Designing a minibinder against GarA

The target is the glycogen accumulation regulator GarA from Thermoflexus.

Target sequence, possibly one domain of the protein: MPERNSPEWETSGEPPIPEAERWHTAPLAEGETGLEEPLPATPAALLRLRIAHTGRTVEVRSHQVCEIGRSDPHLGLVPDLDLSQEGPEAIWVSRRHARIFYHDGHFYIEDLGSTNGTYLNNKRLVSGLPYALQDGDELRFGRIIAHVHIE

Starting binder sequence: MSVEEVVRRLESMSPEEQERMIRLVRERLRRMGEPSRADRLGLQILELIFAPRLPLELIEYALRNPEGREERLRAFEALGERLEEFLREERRRQ

Folding the sequences together gives this model.
């Protein structure tokens, strides 16, 4: 039988807590040692997703973790970016499909085990791996295409 | 070779070694005709590890991430085989 009370408190081998990962599980955001250069007044990085089918634009700020998916009211699942509103192709989007987060100067996309995949510039992402986003990238969540603009 | 050892060896490569490693893997996949999913994912992982924008802490997070873990482990096994082949070729150059 495995040891139950190893010093796991230290490793936190557990992955981020699912329901709270949007804010508390942001990857290792402890580097606020800022010094040197004069600080800009509004440094927050901004990513915009433009949904190709509807033209809707959704913003992701650098302090946010944005979970993307299709809502399911029967299960109480409401993602931060709810693609249910993007038309009939939303049926191909998983309830927990992908997430976008910011780390150390870059936005990243991670597939959360989606059924129909997350694609970056036509390349299917490996679930659970973070991929850096660049201005002008194309994302696809199942069949919903979004264009990335980073300012 | 363990996943952690594979990652350490790949991260320690010089840019010239990285280019040779990428070429070796791409050529091996081309010759396979129908590379397995593990081989294809292994190349994707290799490209990510060599990308200059993936910080070490995100690599460590990804290694422990339960999402996709089994498929990722098979990809690392395939990648480890390519790494062993690469290391053999490098010894013969010296």
């Amino acid at each position: 039988m495995p040891e139950r009370n190893s010093p796991e408190w230290e490793t936190s081998g557990e992955p981020p807590i699912p329901e709270a990962e949007r804010w508390h599980t942001a990857p290792l955001a402890e580097g606020e040692t800022g010094l040197e250069e004069p600080l800009p007044a509004t440094p927050a990085a901004l990513l915009r997703l433009r949904i190709a089918h509807t033209g809707r634009t959704v913003e992701v700020r650098s302090h946010q973790v944005c979970e993307i998916g299709r809502s399911d009211p029967h299960l109480g699942l409401v993602p931060d970016l709810d693609l249910s509103q993007e038309g009939p192709e939303a049926i191909w989007v998983s309830r927990r499909h992908a997430r976008i987060f910011y780390h150390d100067g870059h936005f990243y996309i991670e597939d959360l085990g989606s059924t129909n995949g997350t694609y970056l510039n036509n390349k299917r992402l490996v679930s659970g791996l973070p991929y850096a986003l660049q201005d002008g990238d194309e994302l696809r969540f199942g069949r919903i295409i979004a264009h990335v603009h980073i300012e | 070779m363990s996943v952690e050892e594979v990652v350490r060896r790949l991260e320690s490569m010089s840019p010239e070694e990285q280019e040779r490693m990428i070429r070796l893997v791409r050529e091996r996949l081309r010759r396979m005709g129908e590379p397995s999913r593990a081989d294809r994912l292994g190349l994707q992982i290799l490209e990510l590890i060599f990308a200059p924008r993936l910080p070490l802490e995100l690599i460590e997070y990804a290694l422990r991430n339960p999402e996709g873990r089994e498929e990722r482990l098979r990809a690392f096994e395939a990648l480890g085989e390519r790494l062993e082949e690469f290391l053999r070729e490098e010894r013969r150059r010296q």

All structures and binding effects described here are computed predictions, not experimental measurements.

If the binder takes the mutation R72→D, the starting design, our template for comparison, is predicted to remain the better binder. In the binder's fifth helix, R72 hydrogen-bonds to the backbone of target S127 and rests against target L129. The variant cannot be placed reliably on GarA, but a short aspartate would probably lack the reach, and it cannot donate a hydrogen bond as arginine does.

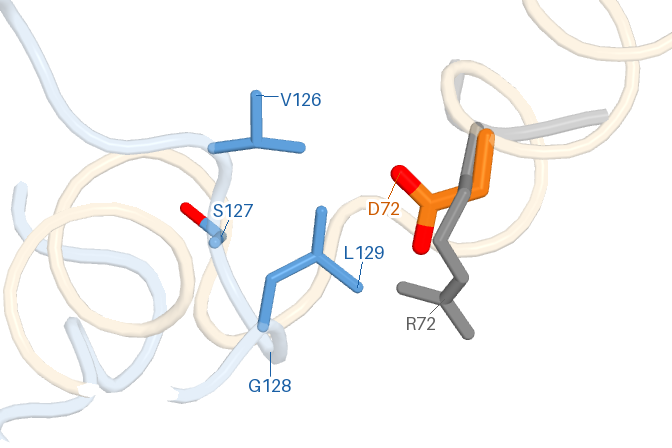
R72→D beside target V126, S127, G128 and L129, with the old side chain gray, the new one orange and target residues blue. Only one of the repeated predictions is pictured each time, with dashes for its possible hydrogen bonds; the description keeps to bonds found in a majority of the models.

Once R64→Y is made, the modelled interaction is weakened. R64, in the binder's fourth helix, has no lasting contact with the target, and the tyrosine variant has no dependable bound structure. The contacts do not explain this loss.

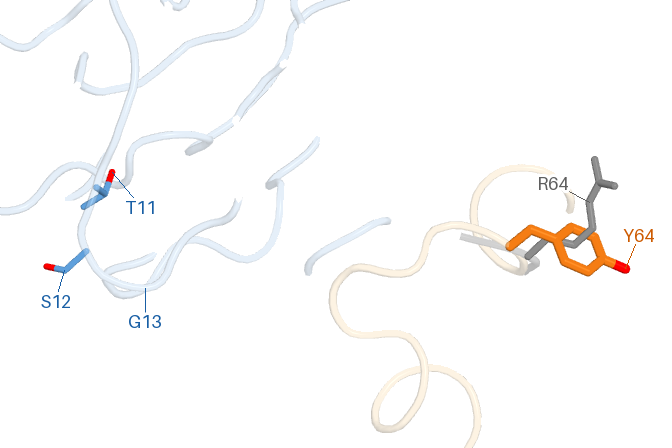
R64→Y with target T11, S12 and G13.

For binding to GarA, E57→Y is predicted to be harmful. Binder E57, also in the fourth helix, hydrogen-bonds to H103 on a target strand. Where the tyrosine would sit is uncertain, though its bulky ring may be unable to reproduce that polar contact.

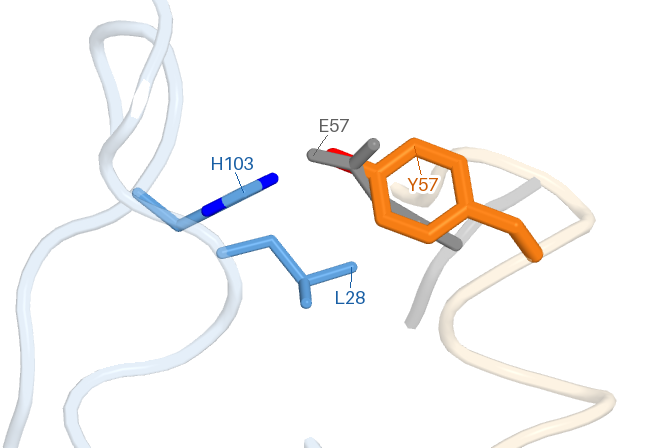
E57→Y with target L28 and H103.

With L54→V in place, predicted binding falls. L54 lies in the loop between the binder's third and fourth helices and leans on target P130. The variant's placement is unresolved. Valine is still hydrophobic, but it is shorter and branches closer to the backbone, so it may fall short of the proline ring.

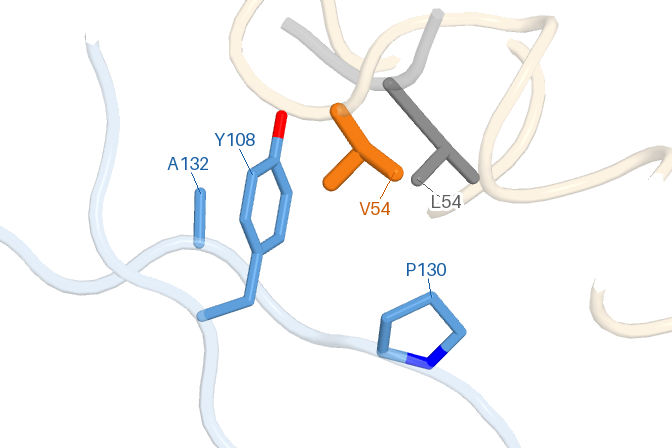
L54→V with target Y108, P130 and A132.

If Y61→R goes ahead, the template is expected to stay the stronger binder. From the fourth helix, binder Y61 touches target P16 and hydrogen-bonds to target R99 and E110. No trustworthy arrangement emerges for the variant. One plausible difficulty is that it brings a positive charge toward the already positive R99.

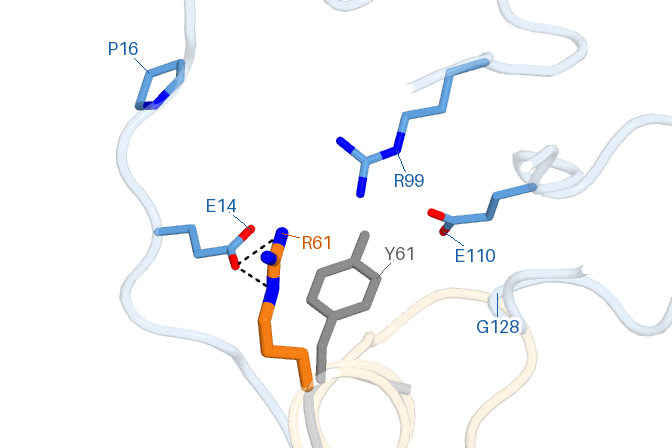
Y61→R with target P16, R99 and E110.

Once L58→M is made, the computed interaction is strengthened, and this variant becomes the template. In the binder's fourth helix, leucine lies against target F101, H103, Y108 and P130; methionine keeps all but F101 as the binder shifts. Binder R53 gains a hydrogen bond to target Q134, and target V126 now meets binder R72 instead of Q44. The flexible, unbranched methionine may let the wider interface settle more comfortably.

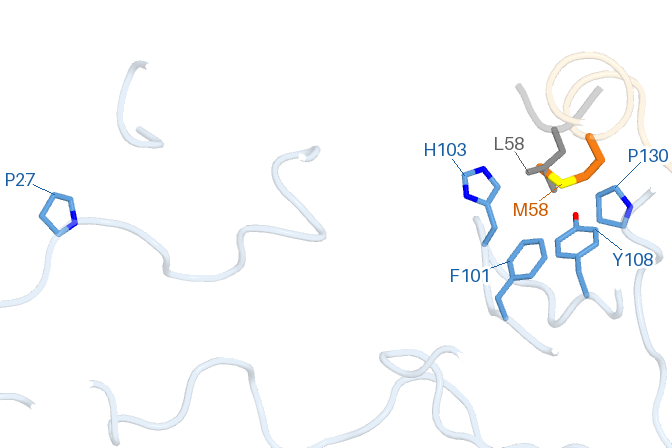
L58→M with target F101, H103, Y108 and P130.

On this new template, Y61→R is predicted to be very harmful to binding. Binder Y61 still hydrogen-bonds to target R99 and E110, and now rests on target P130. The arginine variant again has no clear binding position. Although arginine could in principle pair with E110, repulsion from R99 may outweigh that attraction.

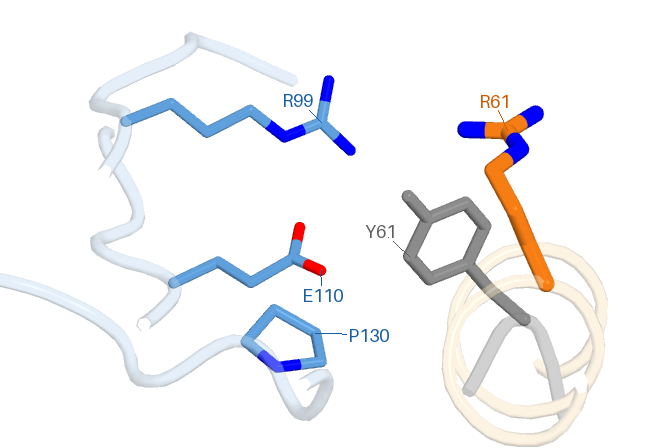
Y61→R with target R99, E110 and P130.

With P55→Y in place, modelled binding falls sharply. P55, in the binder loop before the fourth helix, sits against the ring of target Y108. The variant's contacts cannot be read with confidence. Proline both restricts the backbone and fits compactly against aromatic rings, and a large tyrosine probably gives up both advantages.

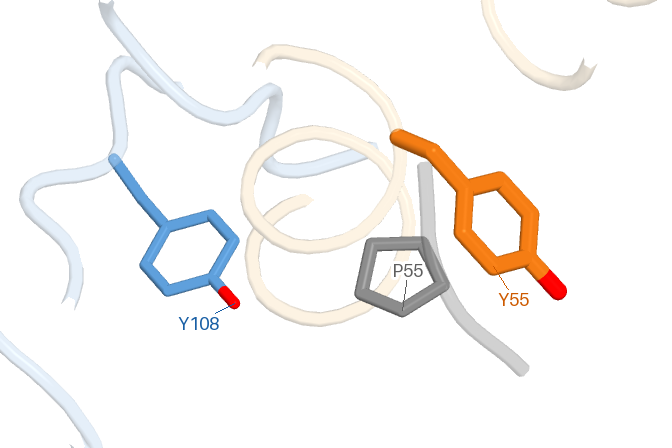
P55→Y with target Y108.

If Q44→I is introduced, the template is predicted to be the better binder by far. Q44, in the binder's third helix, lies along target K123 and R124 and hydrogen-bonds to the R124 backbone. The variant finds no convincing fit. Isoleucine has no polar side-chain group, so it may leave that stretch of target backbone without a partner.

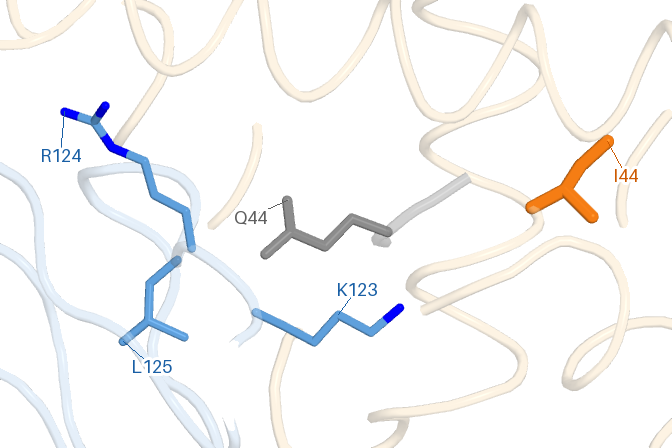
Q44→I with target K123, R124 and L125.

Once M58→V is made, the predicted interaction is severely undermined. Binder M58 spans target H103, Y108 and P130, whereas the valine variant cannot be positioned with any certainty. Valine is probably too short to cover this patch, and its branching near the backbone is less suited to a helix.

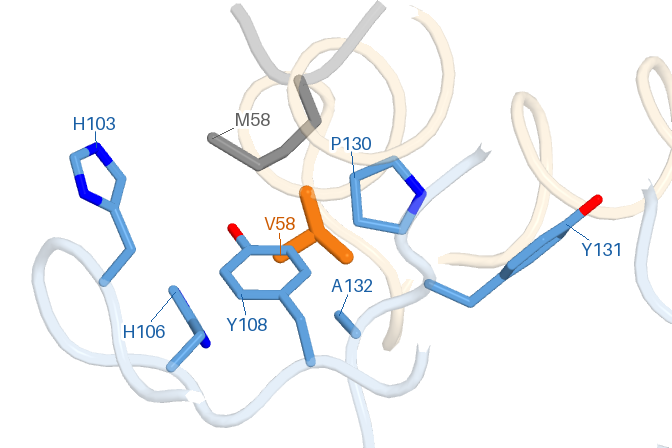
M58→V with target H103, Y108 and P130.

For the template carrying M58, R72→D is computed to be highly damaging to binding. Here binder R72 stretches across target V126, G128 and L129 while hydrogen-bonding to the S127 backbone. The variant's geometry is again uncertain, but both losses suggest that this target loop favors a long side chain able to donate a hydrogen bond.

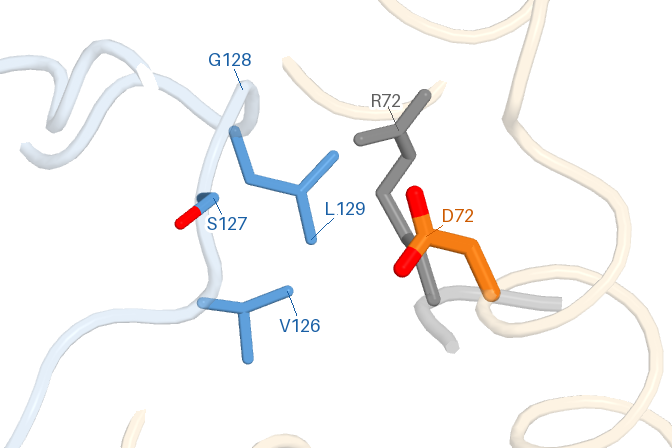
R72→D with target V126, S127, G128 and L129.

With L48→D in place, predicted binding rises greatly, and the variant becomes the template. In the binder's third helix, leucine touches only target Y131. Aspartate keeps that contact, adds a hydrogen bond to Y131 and forms a salt bridge with target K123. Elsewhere, binder L54 reaches Y131, and binder Q44 regains target V126 as binder L41 leaves it. The gain probably comes from matching the local chemistry: a lysine amine and a tyrosine hydroxyl can both engage a carboxylate, while leucine satisfies neither.

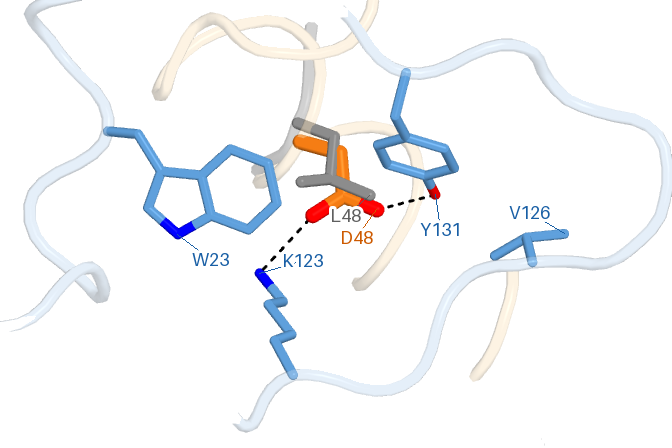
L48→D with target K123, V126 and Y131.

If P52→G goes ahead, the template is expected to keep its lead in binding. Neither residue at this binder loop position holds a contact with GarA, and neighboring binder R53 even gains one with target L120, so the contacts do not account for the result. Glycine may loosen the loop, making it more costly to order on binding.

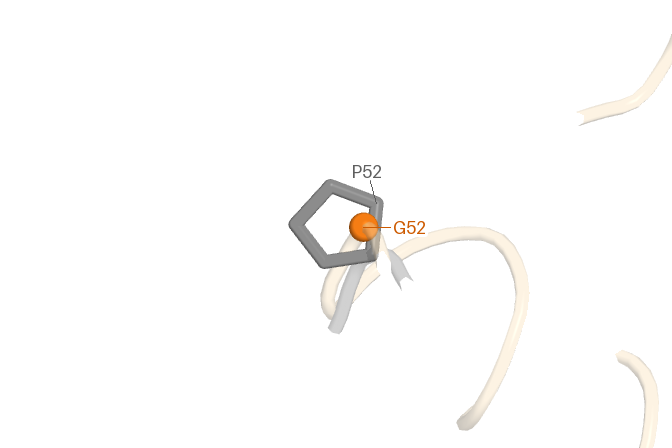
P52→G, with no target residue near enough to be drawn.

Once M58→E is made, the modelled interaction is undermined. In this template, binder M58 covers target F101, H103, Y108 and P130. Glutamate stays against Y108 and hydrogen-bonds to H103, but loses F101 and P130 and comes close to the negative target D104. The binder also moves, parting its A62 from target L129. Lost nonpolar packing and charge repulsion likely cost more than the hydrogen bond returns.

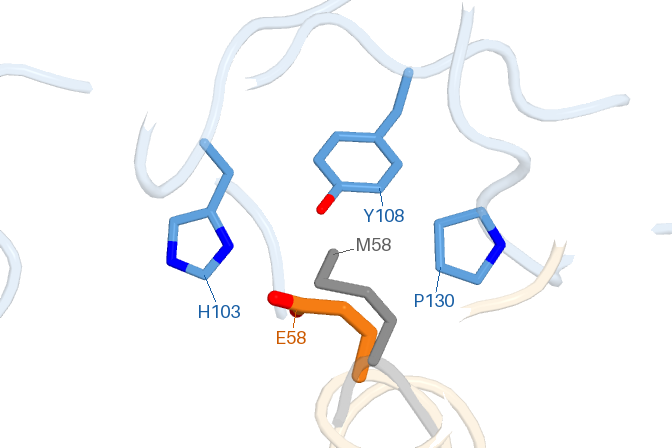
M58→E with target H103, Y108 and P130.

For binding to GarA, Y61→D is predicted to be beneficial, and it is carried into the template. By this stage binder Y61 has no persistent target contact, and aspartate makes none either. The binder repositions, its R53 gaining target L120 while its L54 loses target Y131. Direct contacts leave the gain unexplained. A negative charge may suit the neighborhood of target R99, which would agree with the losses for arginine, or the smaller side chain may allow the shift.

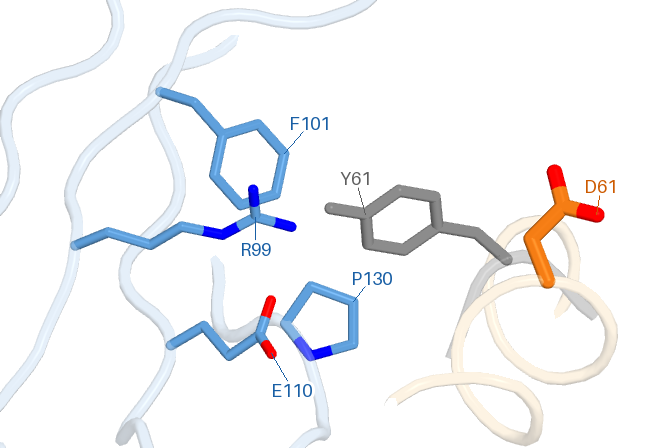
Y61→D with target R99, F101, E110 and P130.

With A62→N in place, computed binding falls. A62, in the binder's fourth helix, sets its methyl group against target L129. Asparagine instead touches target P130 and hydrogen-bonds to the backbone of target G128, while the binder shifts and its R53 loses target L120. The larger residue may push apart a close fit, so an added hydrogen bond need not mean a better interface.

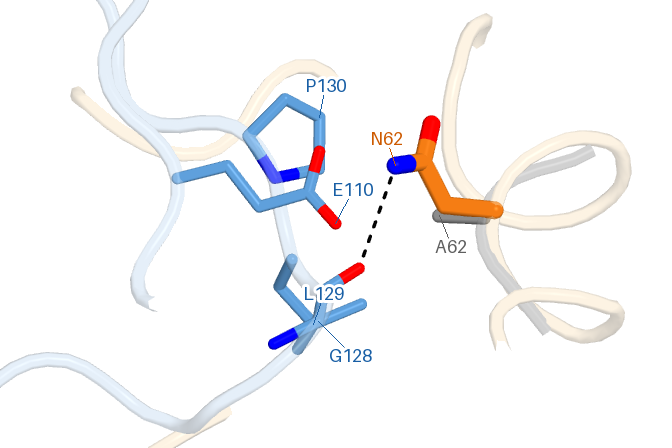
A62→N with target G128, L129 and P130.

If E47→D is introduced, the variant is predicted to roughly match the template as a binder, and E47 is retained. From the binder's third helix, either acid only grazes target K123. Shortening so marginal a side chain while keeping its charge appears to matter little.

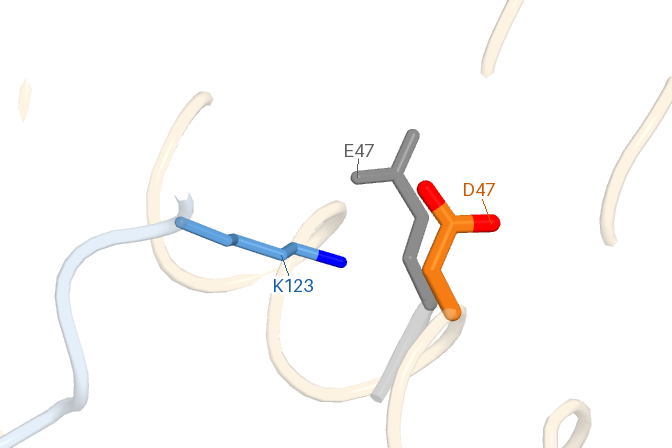
E47→D with target K123.

Once M58→L is made, the predicted interaction is about as strong as in the template, which keeps methionine. Leucine holds target H103, Y108 and P130 but not F101, and a shift brings binder I45 onto target V126. Methionine's earlier advantage therefore seems to depend on the rest of the binder, which now includes D48 and D61.

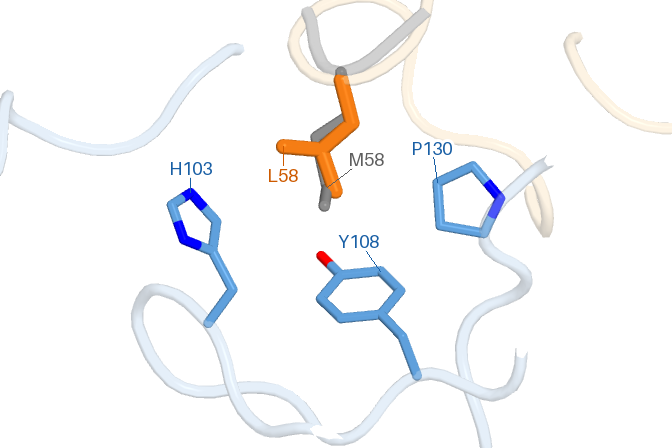
M58→L with target H103, Y108 and P130.

The best design overall carries L48→D + L58→M + Y61→D. It is predicted to bind far better than the starting design, and its interface is modelled with confidence.

Final binder sequence: MSVEEVVRRLESMSPEEQERMIRLVRERLRRMGEPSRADRLGLQILEDIFAPRLPLEMIEDALRNPEGREERLRAFEALGERLEEFLREERRRQ

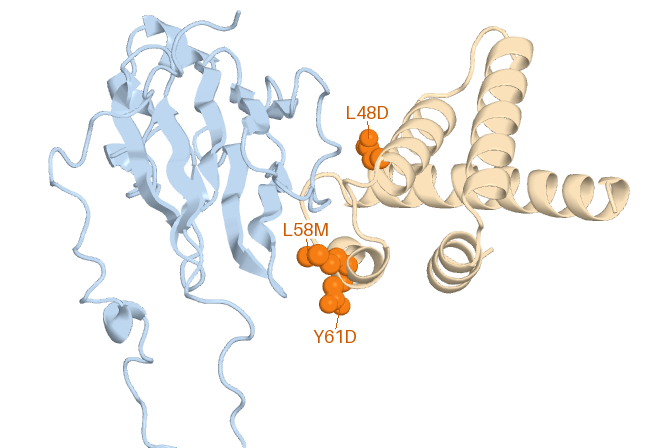
The whole final complex, with GarA pale blue, the binder pale orange and the side chains that differ from the start as orange spheres.

The predictions favor a binder that follows the target segment from K123 to Q134 and covers the nearby strand residues F101, H103 and Y108. In the binder's third helix they favor polar side chains: glutamine at 44 for the backbone of target R124 and, above all, aspartate at 48 for target K123 and Y131. Either acid serves at binder position 47.

Around target Y108, L129 and P130, they favor nonpolar side chains of suitable size: leucine at binder position 54, proline at 55, methionine or leucine at 58, and a small alanine at 62. Arginine is preferred at 72, where it reaches the backbone of target S127. Binder P52 and D61 are favored even without steady contacts. The final model also has binder R53 engaging target A132, Q134 and D137, binder N65 hydrogen-bonding to target E110 and G128, and binder E67 pairing with target R96, although no variant tests those positions.

The changes to avoid in the binder, according to these predictions, are isoleucine at 44, glycine at 52, the shorter valine at 54 or 58, an acid at 58 or 72, arginine at 61, asparagine at 62, and tyrosine at 55, 57 or 64.